Target: a bacterial Fido domain-containing protein, MSPKFLSLDDILFIHGEEIITAGGEPNIRDMEGIKACIESPKTTFDGVYLLDLYGMAAAYVSCFVFRHPFIDGNKRTALASCLTFLYLNGFEVNEEHEEELADLVVDLVTKKIDTDFLSDFLRTRSSPIS

Starting nanobody, numbered sequentially along the chain: QVQLVETGGGLVQAGGSLRLSCAASGSIFIFGFMGWFRQAPGKEREFVATILRSNGNTYYADSVKGRFTISRDNGKNMVYLQMHSLKPEDTAIYYCAAGVGGEVDDEEDYDYWGQGTQVTVSS

Every structure and effect described here comes from a computer prediction, and none is measured.

## Candidate 1

Q: What does G102D, in the binder's CDR3, do to the starting design?

A: Predicted affinity decreases sharply. G102 forms a backbone-to-backbone hydrogen bond with T44, in a target loop, but with aspartate there the binder has no reliable placement. Glycine's small size and flexibility may help the two backbones meet. The starting design stays.

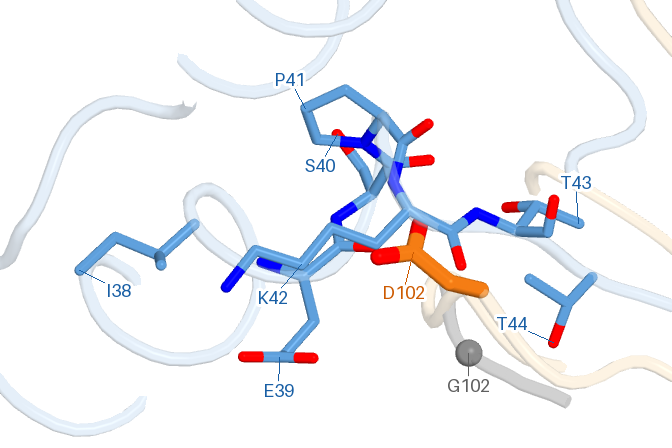
G102D is laid onto the earlier pose beside target residues I38 to T44, with the old side chain gray, the new one orange and the target blue. Dashes in these pictures mark polar contacts in a single prediction; the text follows the consensus of the predictions, so the two can differ.

## Candidate 2

Q: How does D105Y, further along CDR3, fare?

A: Computed binding is essentially unchanged. Both side chains rest against target F45. Tyrosine removes a negative charge near target D46, and binder E103 shifts too, escaping D46's charge and hydrogen bonding to the backbone of target G47. These apparent gains bring no net benefit, so D105 stays.

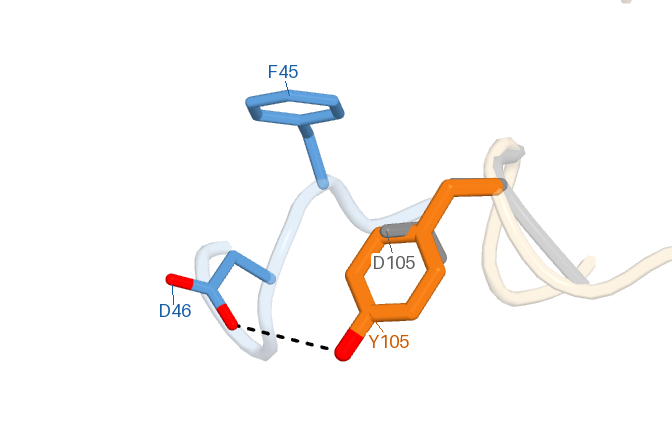
D105Y is shown with target F45 and D46.

## Candidate 3

Q: What follows from F29D in CDR1?

A: Predicted affinity increases. F29 lies against target F66 and K111. Aspartate still touches F66 and forms a salt bridge with K111, so pairing with the lysine's charge seems worth more than covering it with a ring. This becomes the best design so far.

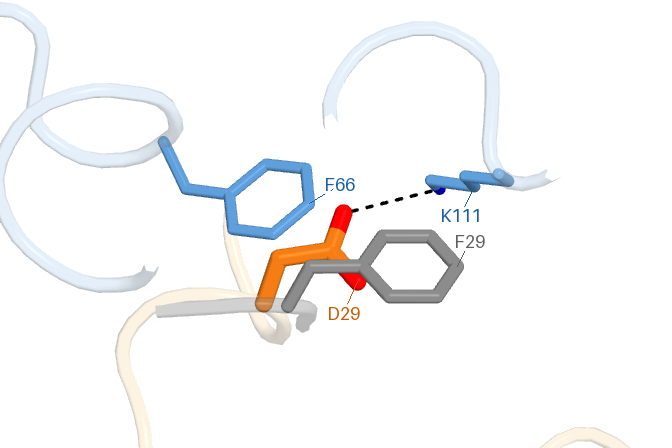
F29D is shown with target F66 and K111.

## Candidate 4

Q: With D29 in place, what does L52F do in CDR2?

A: Computed binding goes down steeply. Leucine touches only target L50, while phenylalanine also reaches T43 and L51. The added contacts do not explain the loss, though a broad, rigid ring may fit this spot poorly. L52 is retained.

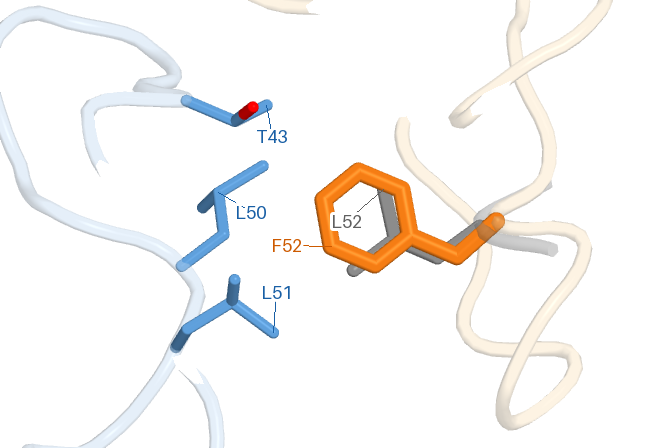
L52F is shown with target T43, L50 and L51.

## Candidate 5

Q: How does F31V+S54M, spanning CDR1 and CDR2, compare with the best design so far?

A: Computed binding goes up. Binder position 31 makes no lasting contact with either side chain. S54 touches only target T115, whereas methionine extends across L51 and the helical residues G55, A58, A59, T115 and D116. Binder E103 also gains a hydrogen bond to the backbone of target G47. A flexible, nonpolar chain filling space above small residues is a plausible cause, although S54M is not tested alone. Both substitutions carry forward.

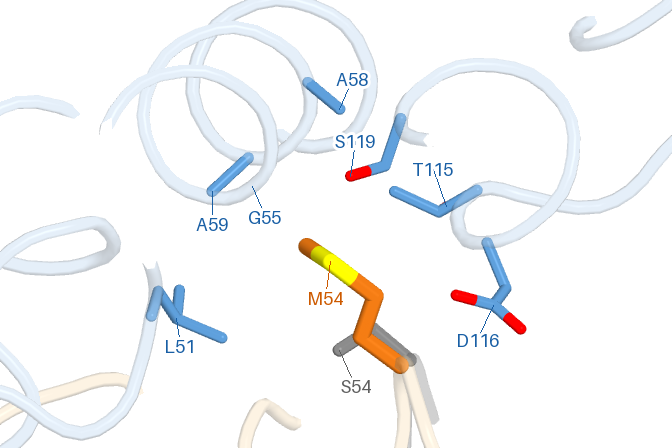
S54M is shown with target L51, G55, A58, A59, T115, D116 and S119.

## Candidate 6

Q: What is the effect of I30P+L52Y, in CDR1 and CDR2?

A: There is a large decrease in predicted affinity. I30 rests on target R67, which proline only grazes. Y52, like F52, reaches beyond target L50 to T43 and L51, and binder M54 loses touch with target G55 and A59. The ring may displace its neighbor, but the proline could also be responsible. Neither is kept.

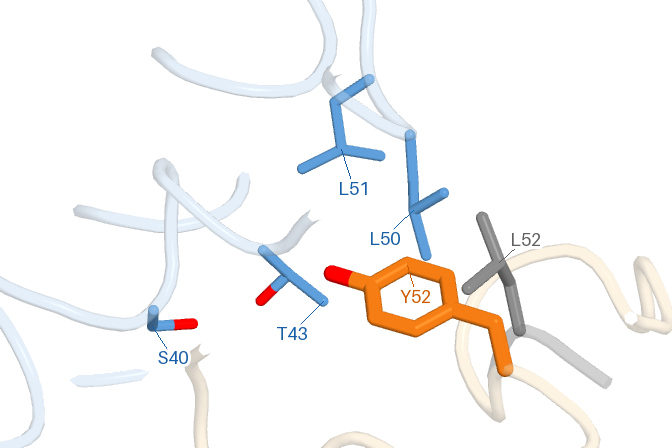
L52Y is shown with target S40, T43, L50 and L51.

## Candidate 7

Q: What happens with D109Y, late in CDR3?

A: Predicted affinity holds about level. Neither side chain makes sustained contact with the target. Binder E103 loses its hydrogen bond to target T44 and its packing against T44 and F45, which suggests these particular contacts count for little. D109 stays.

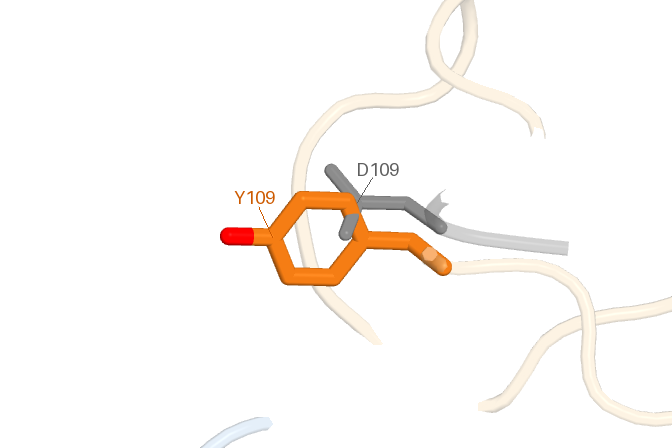
D109Y is shown, with no target residue near enough to draw.

## Candidate 8

Q: How does L52P+D105N, in CDR2 and CDR3, turn out?

A: Computed binding goes down by a wide margin. N105 stays against target F45 and replaces charge repulsion with a hydrogen bond to D46, which looks favorable. P52 still touches target L50, but binder V104 no longer does, and M54 loses target G55 and D116. Proline's constrained backbone may distort CDR2, though the pairing leaves the cause open. Both are dropped.

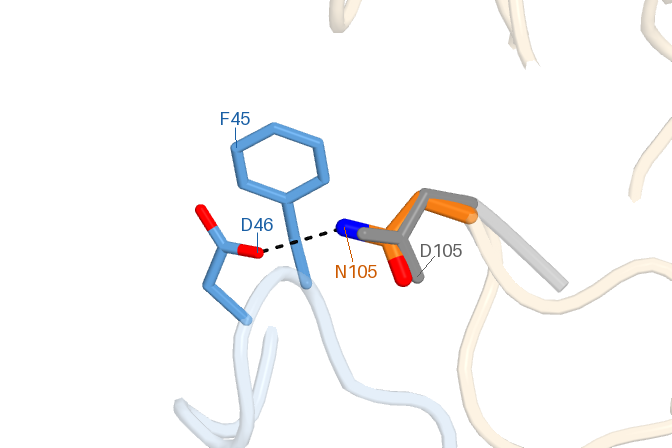
D105N is shown with target F45 and D46.

## Candidate 9

Q: What about V104Q+D105N, both in CDR3?

A: Predicted affinity decreases. Q104 keeps valine's backbone hydrogen bond to target T44 and its contact with L50, but trades F45 for T43. N105 again bonds to target D46. A polar side chain probably suits the oily F45 and L50 surface less well, although asparagine may contribute to the loss. The best design so far stands.

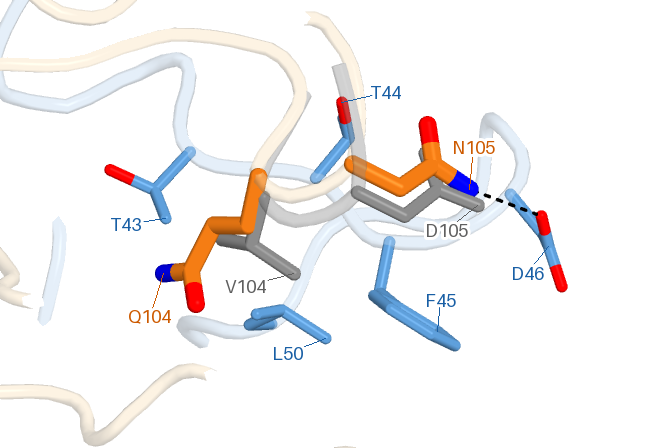
V104Q+D105N is shown with target T43, T44, F45, D46 and L50.

## Candidate 10

Q: What does D29F+M54S, restoring two starting residues, do?

A: Computed binding goes down sharply. F29 gives up the salt bridge with target K111, S54 touches only T115, and binder E103 loses its bond to the backbone of target G47. Only F31V now distinguishes this candidate from the start, so valine alone seems unable to sustain the gains. D29 and M54 remain.

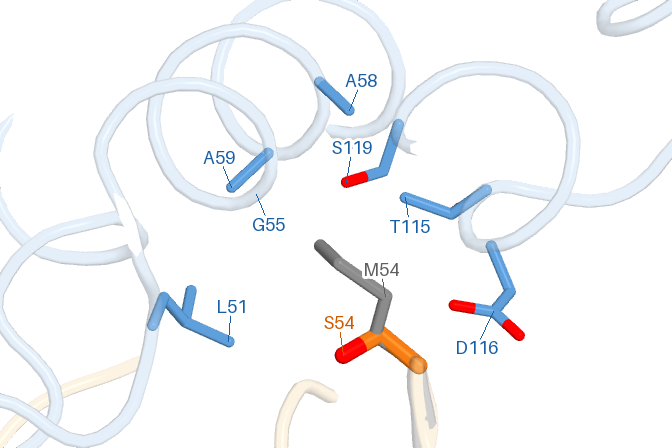
M54S is shown with target L51, G55, A58, A59, T115, D116 and S119.

## Candidate 11

Q: What is the result of L52S in CDR2?

A: Predicted affinity decreases greatly. The short, polar serine loses leucine's contact with target L50, and binder M54 slips off target D116. Together with the phenylalanine result, this suggests position 52 needs a nonpolar side chain of leucine's size and shape. L52 stays.

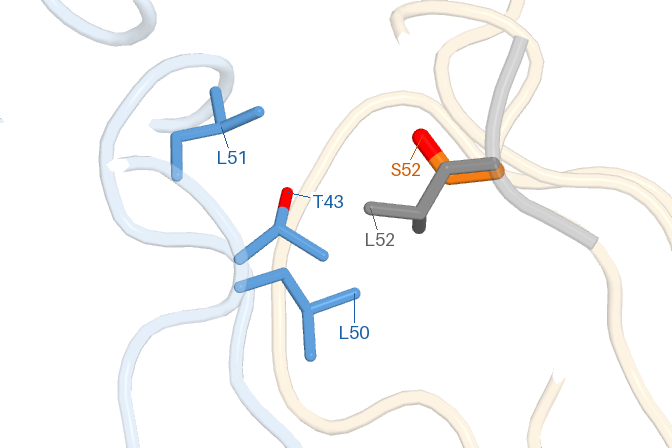
L52S is shown with target T43, L50 and L51.

## Candidate 12

Q: How does D29V+G102S, in CDR1 and CDR3, perform?

A: The decrease in predicted affinity is large. In the best design so far, D29 pairs with target K111, and G102 makes backbone hydrogen bonds to target K42 and T44. The candidate has no dependable pose, so its contacts cannot be read. Losing either the charge or the glycine could matter, and neither substitution is adopted.

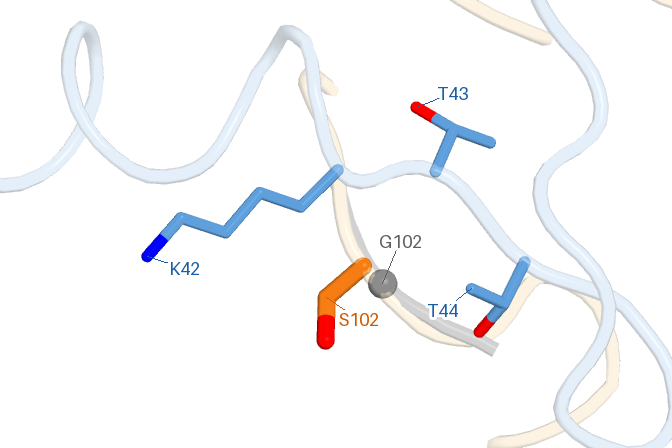
G102S is shown with target K42, T43 and T44.

## Candidate 13

Q: What comes of G102Y+E103I, at adjacent CDR3 positions?

A: Computed binding goes down heavily. Y102 lies against target E39 and K42 and keeps the backbone bond to T44, but loses the one to K42. I103 only brushes T44, lacking glutamate's hydrogen bonds to target T44, D46 and G47. Binder V100 also leaves target A36 and S40. A side chain can evidently fit at 102, but this pair appears to loosen the loop's hold. Both are discarded.

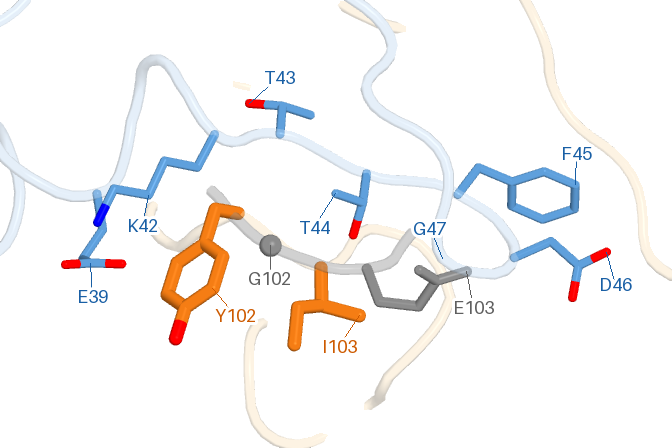
G102Y+E103I is shown with target E39 and K42 to G47.

## Candidate 14

Q: How does I30G+V100K, in CDR1 and CDR3, compare?

A: Predicted affinity decreases markedly. K100 forms a salt bridge with target E32 and still touches A36, but loses S40. Glycine replaces isoleucine's packing on target R67 with glancing contact at A36 and R67. Binder D29 loses its salt bridge to target K111, and M54 loses target D116. The new charge pair apparently cannot offset these losses, and neither substitution is kept.

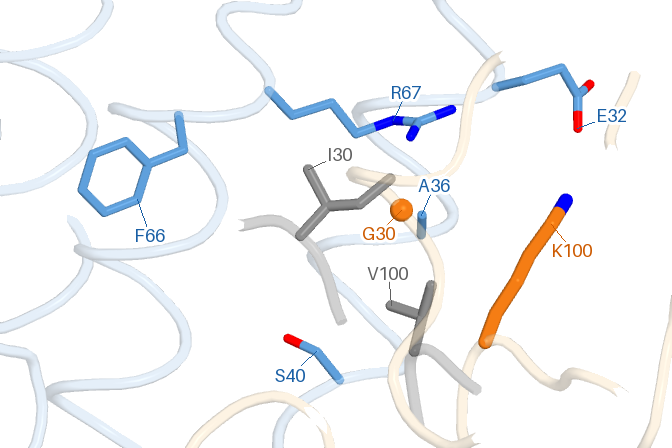
I30G+V100K is shown with target E32, A36, S40, F66 and R67.

## Candidate 15

Q: What does I30Q+D105S, in CDR1 and CDR3, do?

A: Computed binding goes up. Glutamine packs against target R67 as isoleucine does and adds a hydrogen bond, its amide being a natural partner for arginine. S105 stays against target F45 without a negative charge beside D46, while binder E103 loses some packing on target T44. Either substitution could account for the gain, although removing that charge with tyrosine makes little difference. Both carry forward.

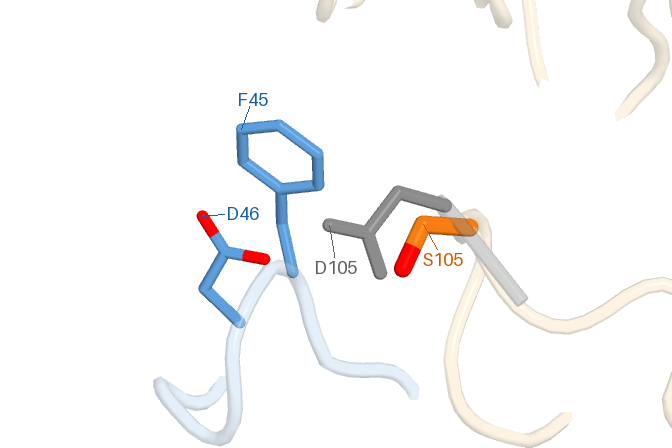
D105S is shown with target F45 and D46.

## The best design

Candidate 15 is the best overall, carrying F29D+I30Q+F31V+S54M+D105S. Its interface is confidently modelled, and its predicted affinity is far above that of the start.

Final sequence: QVQLVETGGGLVQAGGSLRLSCAASGSIDQVGFMGWFRQAPGKEREFVATILRMNGNTYYADSVKGRFTISRDNGKNMVYLQMHSLKPEDTAIYYCAAGVGGEVSDEEDYDYWGQGTQVTVSS

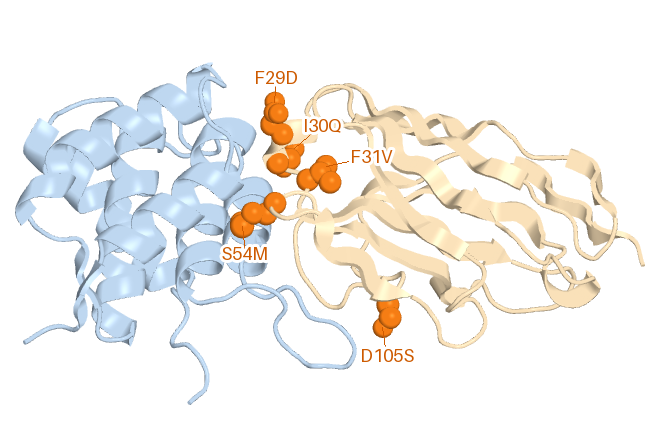
The final complex is shown with the target pale blue, the binder pale orange and the side chains that differ from the start as orange spheres.

## What this target wants

In CDR1, the predictions favor aspartate at binder position 29, paired with target K111, and probably a side chain at 30 that both packs against and hydrogen bonds to target R67. In CDR2, they favor leucine at 52 against target L50, and a long, nonpolar residue such as methionine at 54, reaching target G55, A59 and T115.

In CDR3, they favor keeping G102 and V104, whose backbones bond to target T44, with E103 bonding along the same loop and V100 against target A36 and S40. Binder V104 joins framework F47 and CDR2 Y59 on the hydrophobic patch around target F45 and L50. A small, neutral residue suits binder position 105, though its own contribution is uncertain.

The predictions argue against replacing binder L52 or G102 and, less firmly because the substitutions come in pairs, against proline or glycine at 30, lysine at 100, isoleucine at 103 and glutamine at 104. Extra contacts or a new salt bridge do not guarantee higher predicted affinity, especially when existing contacts are lost.